Substitutions in a nanobody modelled against a DUF7659 family protein

The target is a DUF7659 family protein from Pseudoalteromonas, possibly a single domain of it.

Target sequence: MSLQNYLNTPMGILYSEMGAFFSFSSEQFNKKKVENTIYVSLGAGLLVPKCNVKSFIEEFDKIKDAAIKQDIEDNGIDAIILRELSNYECFYTGEIEDCVEALKCYSITETQIYTVFNFHRE

Starting nanobody, numbered sequentially along the chain: QVQLVESGGGSVQAGGSLRLSCAASGYTRNFMIMGWFRQAPGKEREGVAALMTAFGQGYYADSVKGRFTVSLDNAKNTVYLQMNSLKPEDTALYYCAAFPRFFIYDEDYDDSGYWGQGTQVTVSA

Predicted structure:
């Protein structure tokens, strides 16, 4: 189970609560904009009302942190490590660097990853 | 140094399909948004499709919705654009773009991102 499974619903709520939307044309923008509202682009067509930008970023960070905690609670550290070792093909390449980078946000150490890697190595 | 390399462009007749790929190197797991943009001769660059890398749902321009699908392979840092039912109006230079973080400024540019060199898509009648 990937971290994205924990993010989909909370991110949808965040968009709705903060008035955020994607727009790729003036037509899309005009259909979705709220009158008398200044919008800021956060990249790639993502627009957020200027007054909500700080809150949007803060809530996004909270949602990510909560998703990580839920992933750990549901699956456990060793299962997450094994999942990401497989996801980055570490057993095929013999290298764990991509997995180490991917799991930094989980506060999972290189030593923990290497322990699981070596235990399951073939 | 971050590099974005697009591939999969080419010539196709109307109604055909193409799949574009954009491989990112030198920068892993820090992109927040990845997407596709295009520019036809004499026109402004326009957004085509994007997704947040942590949130798998794609977002699309109205002109391509239902025909194009954006997807991401996190393990390879590669974003794809599947283009079906191509029309001559889809003819353009297609760019991959990646944005490492949200940026809180009064600016409304996409200039904080990384951009590829583009891959040409040509759709003949």

All structures and binding effects described here are computed predictions, and none has been measured.

The first step introduces F103D in CDR3, and predicted binding is improved over the starting design. The starting nanobody has no reliable placement on the target, so there are no earlier contacts to compare. Asp103 makes no consistent contact with the target either, which leaves the gain unexplained, although trading an exposed aromatic ring for a carboxylate may suit a loop position facing solvent. This variant becomes the current lead.

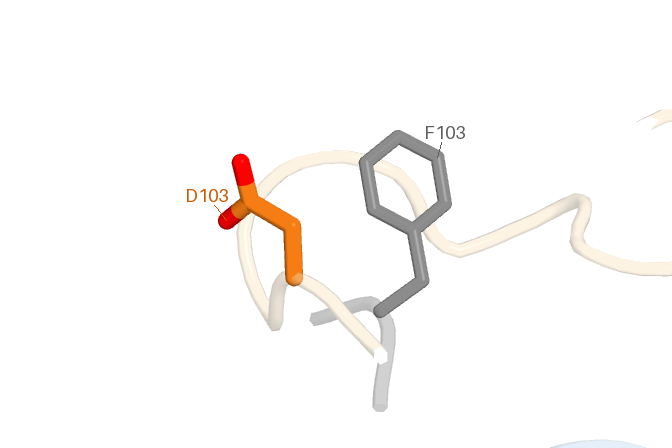
The F103D site, with the old side chain in gray and the new one in orange; target residues, blue in these close-ups, are too distant to appear here. In every panel, a dashed line is a polar contact in that particular model; some don't hold up in repeat predictions, and the text doesn't count them.

The neighboring substitution I104V leaves predicted binding essentially unchanged. The binder's Ile104 rests against target Lys54 and Ile57, whereas valine, one carbon shorter, reaches only Ile57. The contact with Lys54 appears to contribute little, and the current lead keeps isoleucine.

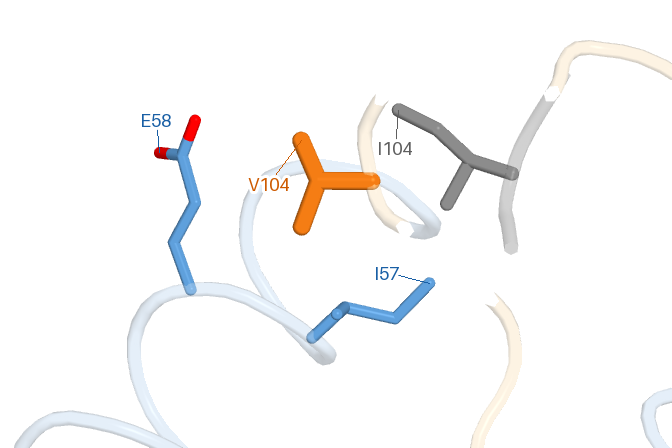
I104V with target Ile57 and Glu58, the earlier binder superimposed on the new pose.

Next, A54I in CDR2 and F99Y in CDR3 together improve predicted binding. Of the target's residues, Ala54 touches only Phe60, while the larger Ile54 also reaches Leu7 and Lys64. Tyr99 lies against the target's Gly43 and Ala44, just as phenylalanine does. Elsewhere, binder Phe55 gains contact with target Leu7, and binder Ile33 loses target Ala44. Fuller coverage of the nonpolar surface around Leu7 and Phe60 is a plausible cause, but neither substitution is tested alone. Both are carried forward.

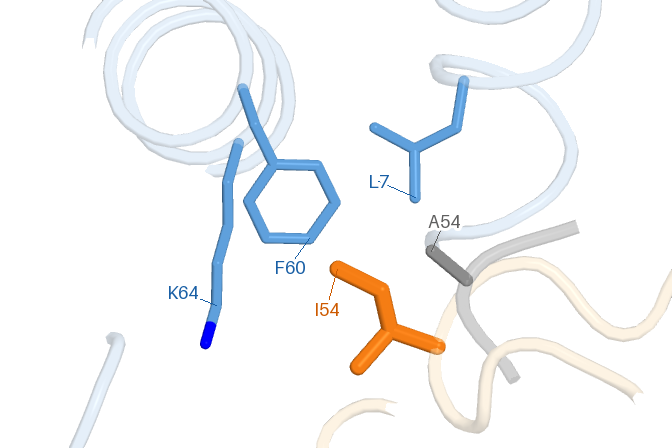
A54I with target Leu7, Phe60 and Lys64.

With F102S in CDR3, predicted binding is again improved. The binder's Phe102 packs against target Leu42 and Ile57, and the serine that replaces it has no stable contact. Other binder residues shift: Tyr105 gains target Val40 and Leu42, Ala50 gains Ala44, and Tyr109 gives up Val40 and Val53. Removing the bulky ring may allow the loop to settle with Tyr105 on this hydrophobic patch, so a side chain that touches the target is not necessarily helping. Ser102 joins the current lead.

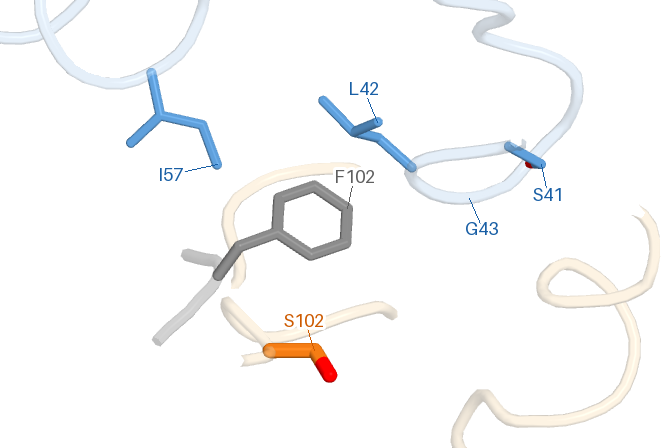
F102S with target Ser41, Leu42, Gly43 and Ile57.

Combining Y99N and Y105H, both in CDR3, reduces predicted binding sharply. In the current lead, Tyr99 covers target Gly43 and Ala44, and Tyr105 covers Val40, Leu42 and Val53. The variant cannot be placed on the target with confidence, so its contacts are unknown. Asparagine and histidine are smaller and more polar than tyrosine and probably suit these nonpolar surfaces less well, though their separate effects cannot be resolved. Both tyrosines are retained.

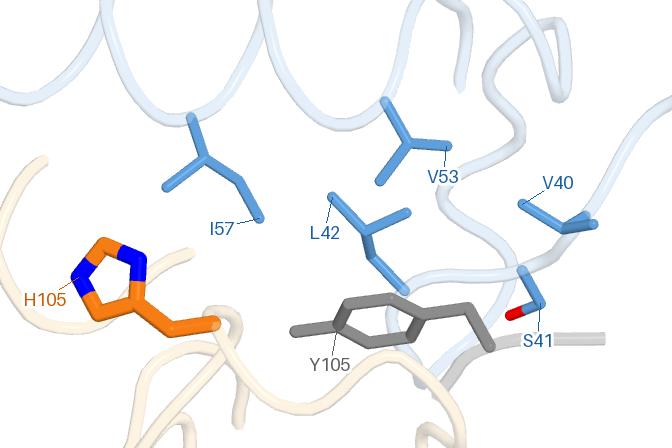
Y105H with target Val40, Ser41, Leu42, Val53 and Ile57, the variant superimposed on the earlier design's pose.

I104V is then repeated in the updated CDR3, with no appreciable change in predicted binding. Neither isoleucine nor valine now holds a consistent contact with the target, and the only loss is between binder Ala50 and target Ala44. Position 104 appears indifferent to this small change in size in both backgrounds. The current lead stands.

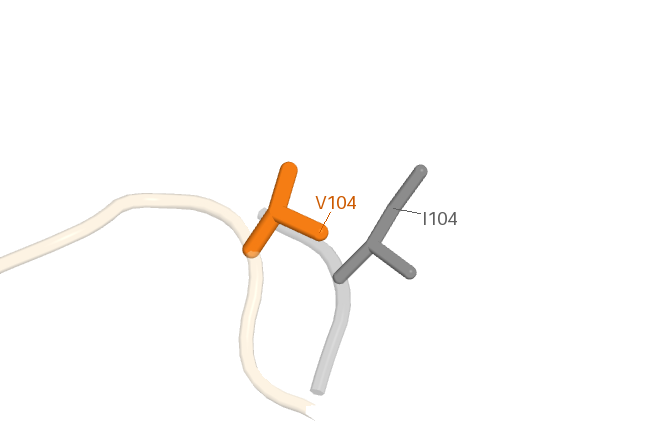
The I104V site, with no target residue near enough to be shown.

A large reduction in predicted binding follows R101Y in CDR3. The binder's Arg101 forms a salt bridge with target Asp61, despite lying near the like charge of Lys64. Tyr101 hydrogen-bonds to Asp61 and packs against Phe60, but cannot supply the charge pairing. Binder Ile33 gains target Ala44, while Ile54 loses Leu3, Tyr105 loses Leu42, and Asp106 loses a backbone-to-backbone hydrogen bond with Ser41. The salt bridge probably helps position the wider interface in a way that a neutral hydrogen bond and extra packing do not. Arginine stays.

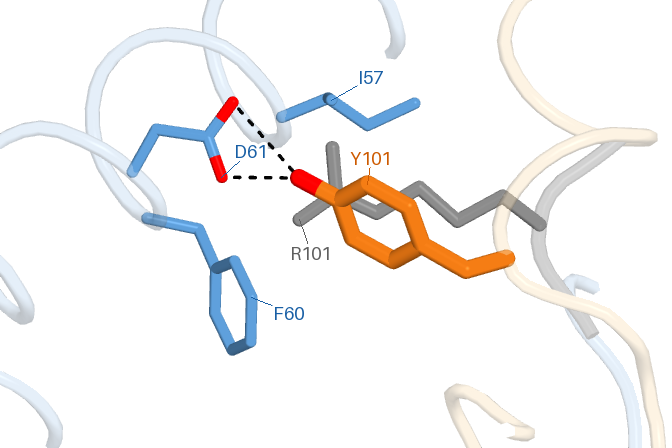
R101Y with target Ile57, Phe60 and Asp61.

Predicted binding is about the same after G56A in CDR2. Glycine and alanine both only graze target Gln4, and binder Ile54 loses its contact with target Leu3. The added methyl group seems to be accommodated without finding a useful surface, and it is not carried forward.

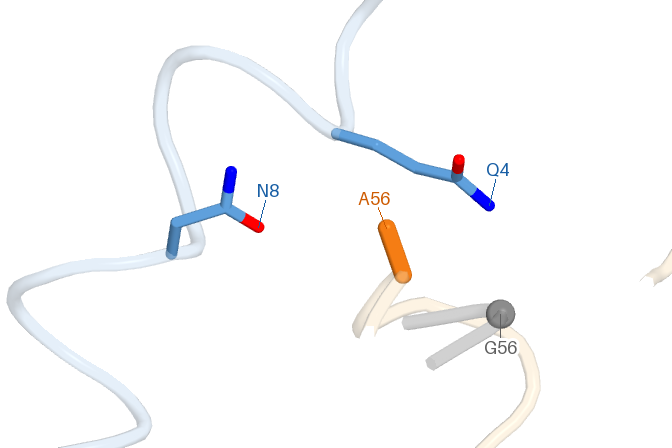
G56A with target Gln4 and Asn8.

The single CDR3 substitution Y105N reduces predicted binding. Tyrosine spans the target's Val40, Leu42 and Val53, whereas the short, polar asparagine makes no lasting contact. Binder Ile104 now meets target Lys54, Ile57 and Glu58, but Ala50 loses Ala44, Ile54 loses Leu3 and Tyr59 loses Phe24. This step isolates position 105 and suggests that a large ring suits the hydrophobic patch, in keeping with the earlier variant containing histidine. The current lead keeps Tyr105.

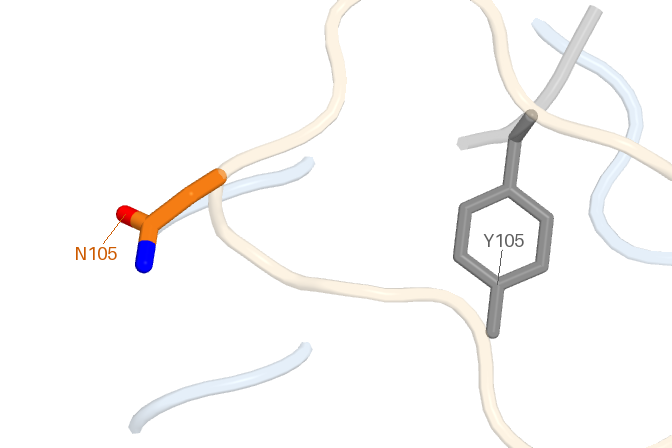
The Y105N site, the earlier binder superimposed on the new pose, with no target residue close enough to draw.

When I54T and F55L are made together in CDR2, predicted binding is improved. Beforehand, Ile54 contacts target Leu3, Phe60 and Lys64, while Phe55 lies along Gln4, Leu7, Asn8 and Met11 and makes a backbone hydrogen bond to Gln4. Afterwards, Thr54 takes over the backbone hydrogen bond to Gln4 and packs against Leu7, Met11 and Phe60. Leu55 sits farther along the same target helix, with a backbone hydrogen bond to Asn8 and packing against Met11, Gly12 and Tyr15.

The rearrangement extends beyond these two positions. Binder Ile33 and Met52 both gain target Phe22, Ala75 moves from target Tyr88 to Asn87, and Ala50 and Tyr59 lose Ala44 and Phe24, respectively. The smaller pair of side chains may let CDR2 sit more closely along the helix, but the benefit cannot be assigned to either one. Both enter the current lead.

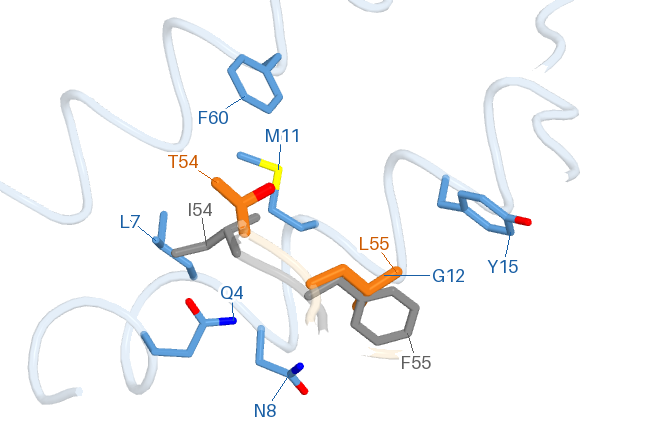
I54T and F55L with target Gln4, Leu7, Asn8, Met11, Gly12, Tyr15 and Phe60, the earlier binder superimposed on the new pose.

D110G in CDR3 leaves predicted binding largely unchanged. The binder's Asp110 hydrogen-bonds to target Ser41 and to the backbone of Gly45, while glycine only brushes Ser41, Leu42 and Gly43. Binder Ile104 gains target Lys54 and Ile57, and Tyr109 gains Val40; Met32 loses Ile57, and Tyr105 loses Leu42 and Val53. The new packing may offset the losses, or the hydrogen bonds may offer little advantage over bonds to water. Asp110 is retained.

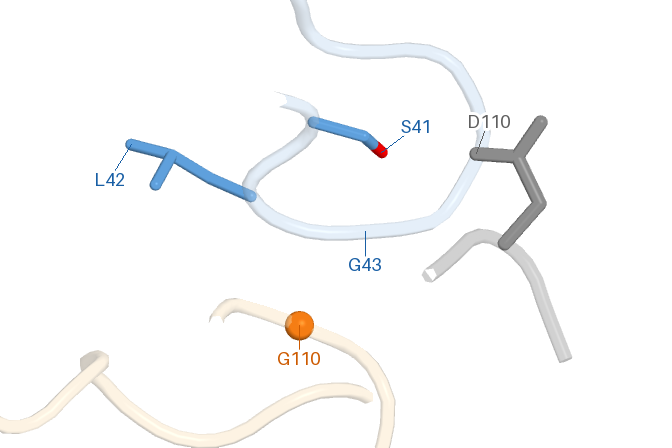
D110G with target Ser41, Leu42 and Gly43, the earlier binder superimposed on the new pose.

The CDR2 pair T53L and T54D strongly reduces predicted binding. Thr53 lightly touches target Gln4, and Leu53 has no stable contact. Asp54 keeps Phe60 and gains packing and a salt bridge with Lys64, but gives up Leu7, Met11 and the backbone hydrogen bond to Gln4. Binder Met32 also loses target Leu42 and Ile57, and Met52 loses Leu46, although Tyr59 regains Phe24. A carboxylate is probably a poor fit for a largely nonpolar site that accepts alanine, isoleucine and threonine, but Leu53 may share responsibility. Neither substitution is kept.

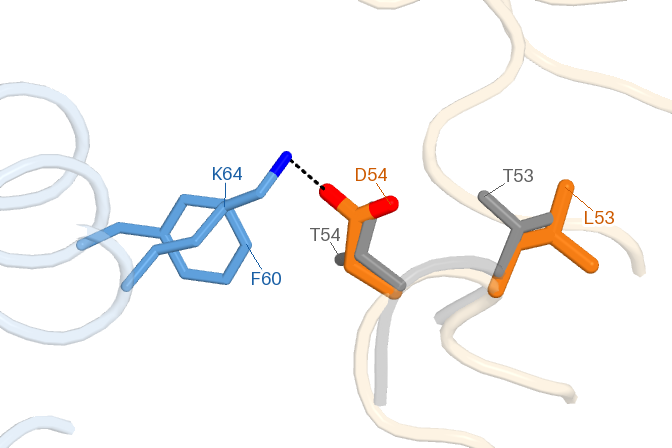
T53L and T54D with target Phe60 and Lys64, the earlier binder superimposed on the new pose.

Little change in predicted binding accompanies T28V in CDR1 combined with S102G in CDR3. Thr28 makes only a marginal contact with target Glu101, which valine does not maintain. Serine and glycine at position 102 both skim target Ile57. Binder Ile104 gains Ile57, while Tyr105 loses Leu42 and Val53, so those particular tyrosine contacts can evidently lapse without a net penalty. Both substituted positions appear peripheral, and the current lead is not replaced.

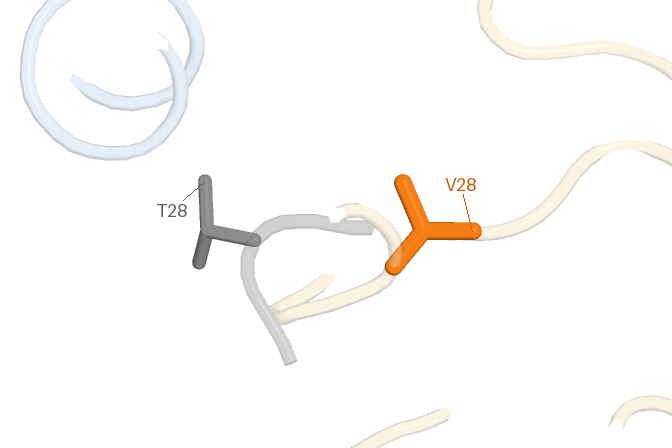
The T28V site, the earlier binder superimposed on the new pose, with no target residue within drawing range.

L51K in CDR2 together with D106T in CDR3 gives much reduced predicted binding. Leu51 is only just in contact with target Phe22, as is Asp106 with Val40 and Ser41, and neither replacement engages the target consistently. Binder Met32 loses target Ile57, Ile33 loses Phe22 and Thr54 loses Met11, while Ala50 gains Ala44 and Ala75 gains Tyr88. The direct contacts hardly account for so large an effect. Position 51 commonly points into the nanobody's core, where lysine could disturb CDR2, but the two substitutions are not separated. Both are dropped.

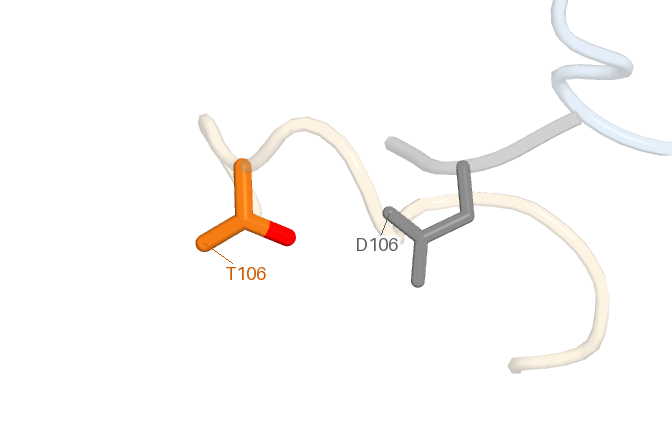
The D106T site, the earlier binder superimposed on the new pose, with no nearby target residue to show.

Pairing T28L in CDR1 with A50W in CDR2 reduces predicted binding severely. The variant has no dependable pose on the target. In the current lead, Thr28 is at the fringe near target Glu101, whereas Ala50 fits against target Phe22 and Phe24. Crowding by tryptophan in a space occupied by a methyl group is the likelier explanation, although a contribution from Leu28 cannot be excluded. Thr28 and Ala50 remain.

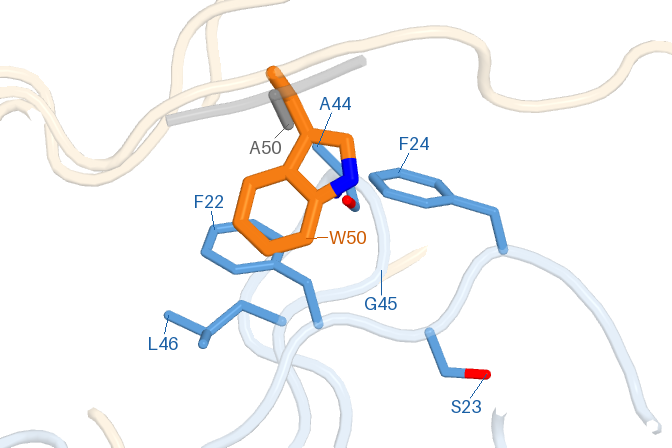
A50W with target Phe22, Ser23, Phe24, Ala44, Gly45 and Leu46, the variant superimposed on the earlier design's pose.

With S102D in CDR3, predicted binding is greatly reduced. Serine grazes target Ile57, while aspartate makes no persistent contact. Binder Met32 loses target Ile57, Met52 loses Phe56 and Leu55 loses Gly12, against gains of Ala44 by Ile33 and Leu42 by Tyr109. A negative charge may be unfavorable beside hydrophobic Ile57 and the acidic Glu58 and Asp61 of the same helix, though no direct repulsion appears in the model. Taken with the phenylalanine and glycine variants, this suggests that position 102 prefers a small, neutral residue. Serine is kept.

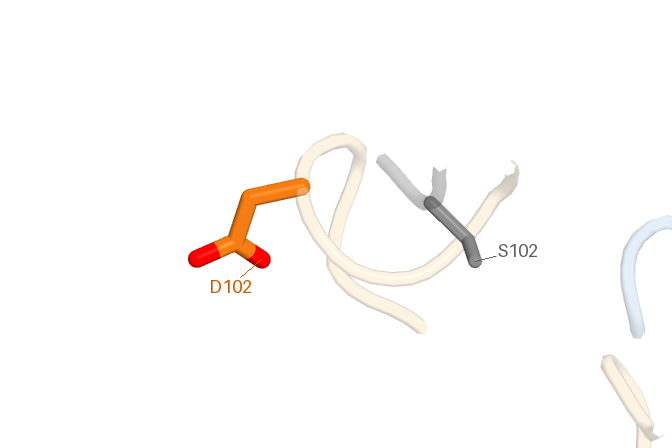
The S102D site, with no target residue close enough to appear.

The best design overall is the current lead established by I54T and F55L. It differs from the starting nanobody by A54T, F55L, F99Y, F102S and F103D, has greatly improved predicted binding, and forms a confidently modelled interface.

Final sequence: QVQLVESGGGSVQAGGSLRLSCAASGYTRNFMIMGWFRQAPGKEREGVAALMTTLGQGYYADSVKGRFTVSLDNAKNTVYLQMNSLKPEDTALYYCAAYPRSDIYDEDYDDSGYWGQGTQVTVSA

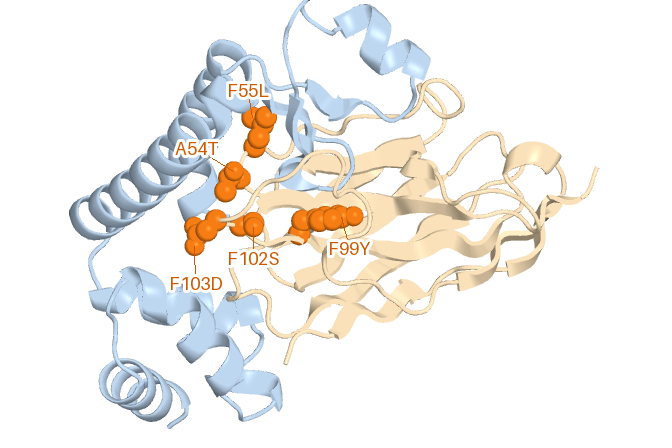
The final complex, with the target in pale blue, the binder in pale orange and the side chains that differ from the start as orange spheres.

The predictions favor a binder that covers this target's broad hydrophobic surface with well-fitted, uncharged side chains. In CDR2, compact Thr54 and aliphatic Leu55 follow the target helix from Gln4 to Tyr15 and make backbone hydrogen bonds to it. Binder Met32, Ile33, Met52 and Tyr59 collectively cover target Tyr15, Phe22, Leu42, Leu46, Phe56, Ile57 and Phe60, although none is varied here. Small Ala50 fits against target Phe22 and Phe24, and the framework adds Phe37 on target Ala44 and hydrogen bonds from Tyr60 and Asp62 to target Gln28.

In CDR3, the predictions favor a positive Arg101 opposite target Asp61, aromatic Tyr105 over Leu42, Val53 and Ile57, a small neutral residue at 102, and aspartate over phenylalanine at 103. Tyr99 over target Gly43 and Ala44 is supported only by paired substitutions. Binder positions 56, 104 and 110 tolerate the changes tried. The clearest things to avoid are losing the Arg101 salt bridge, a short polar side chain at 105, and bulk or negative charge at 102. Paired substitutions also argue, less directly, against a large residue at 50 and against charge at 51 or 54.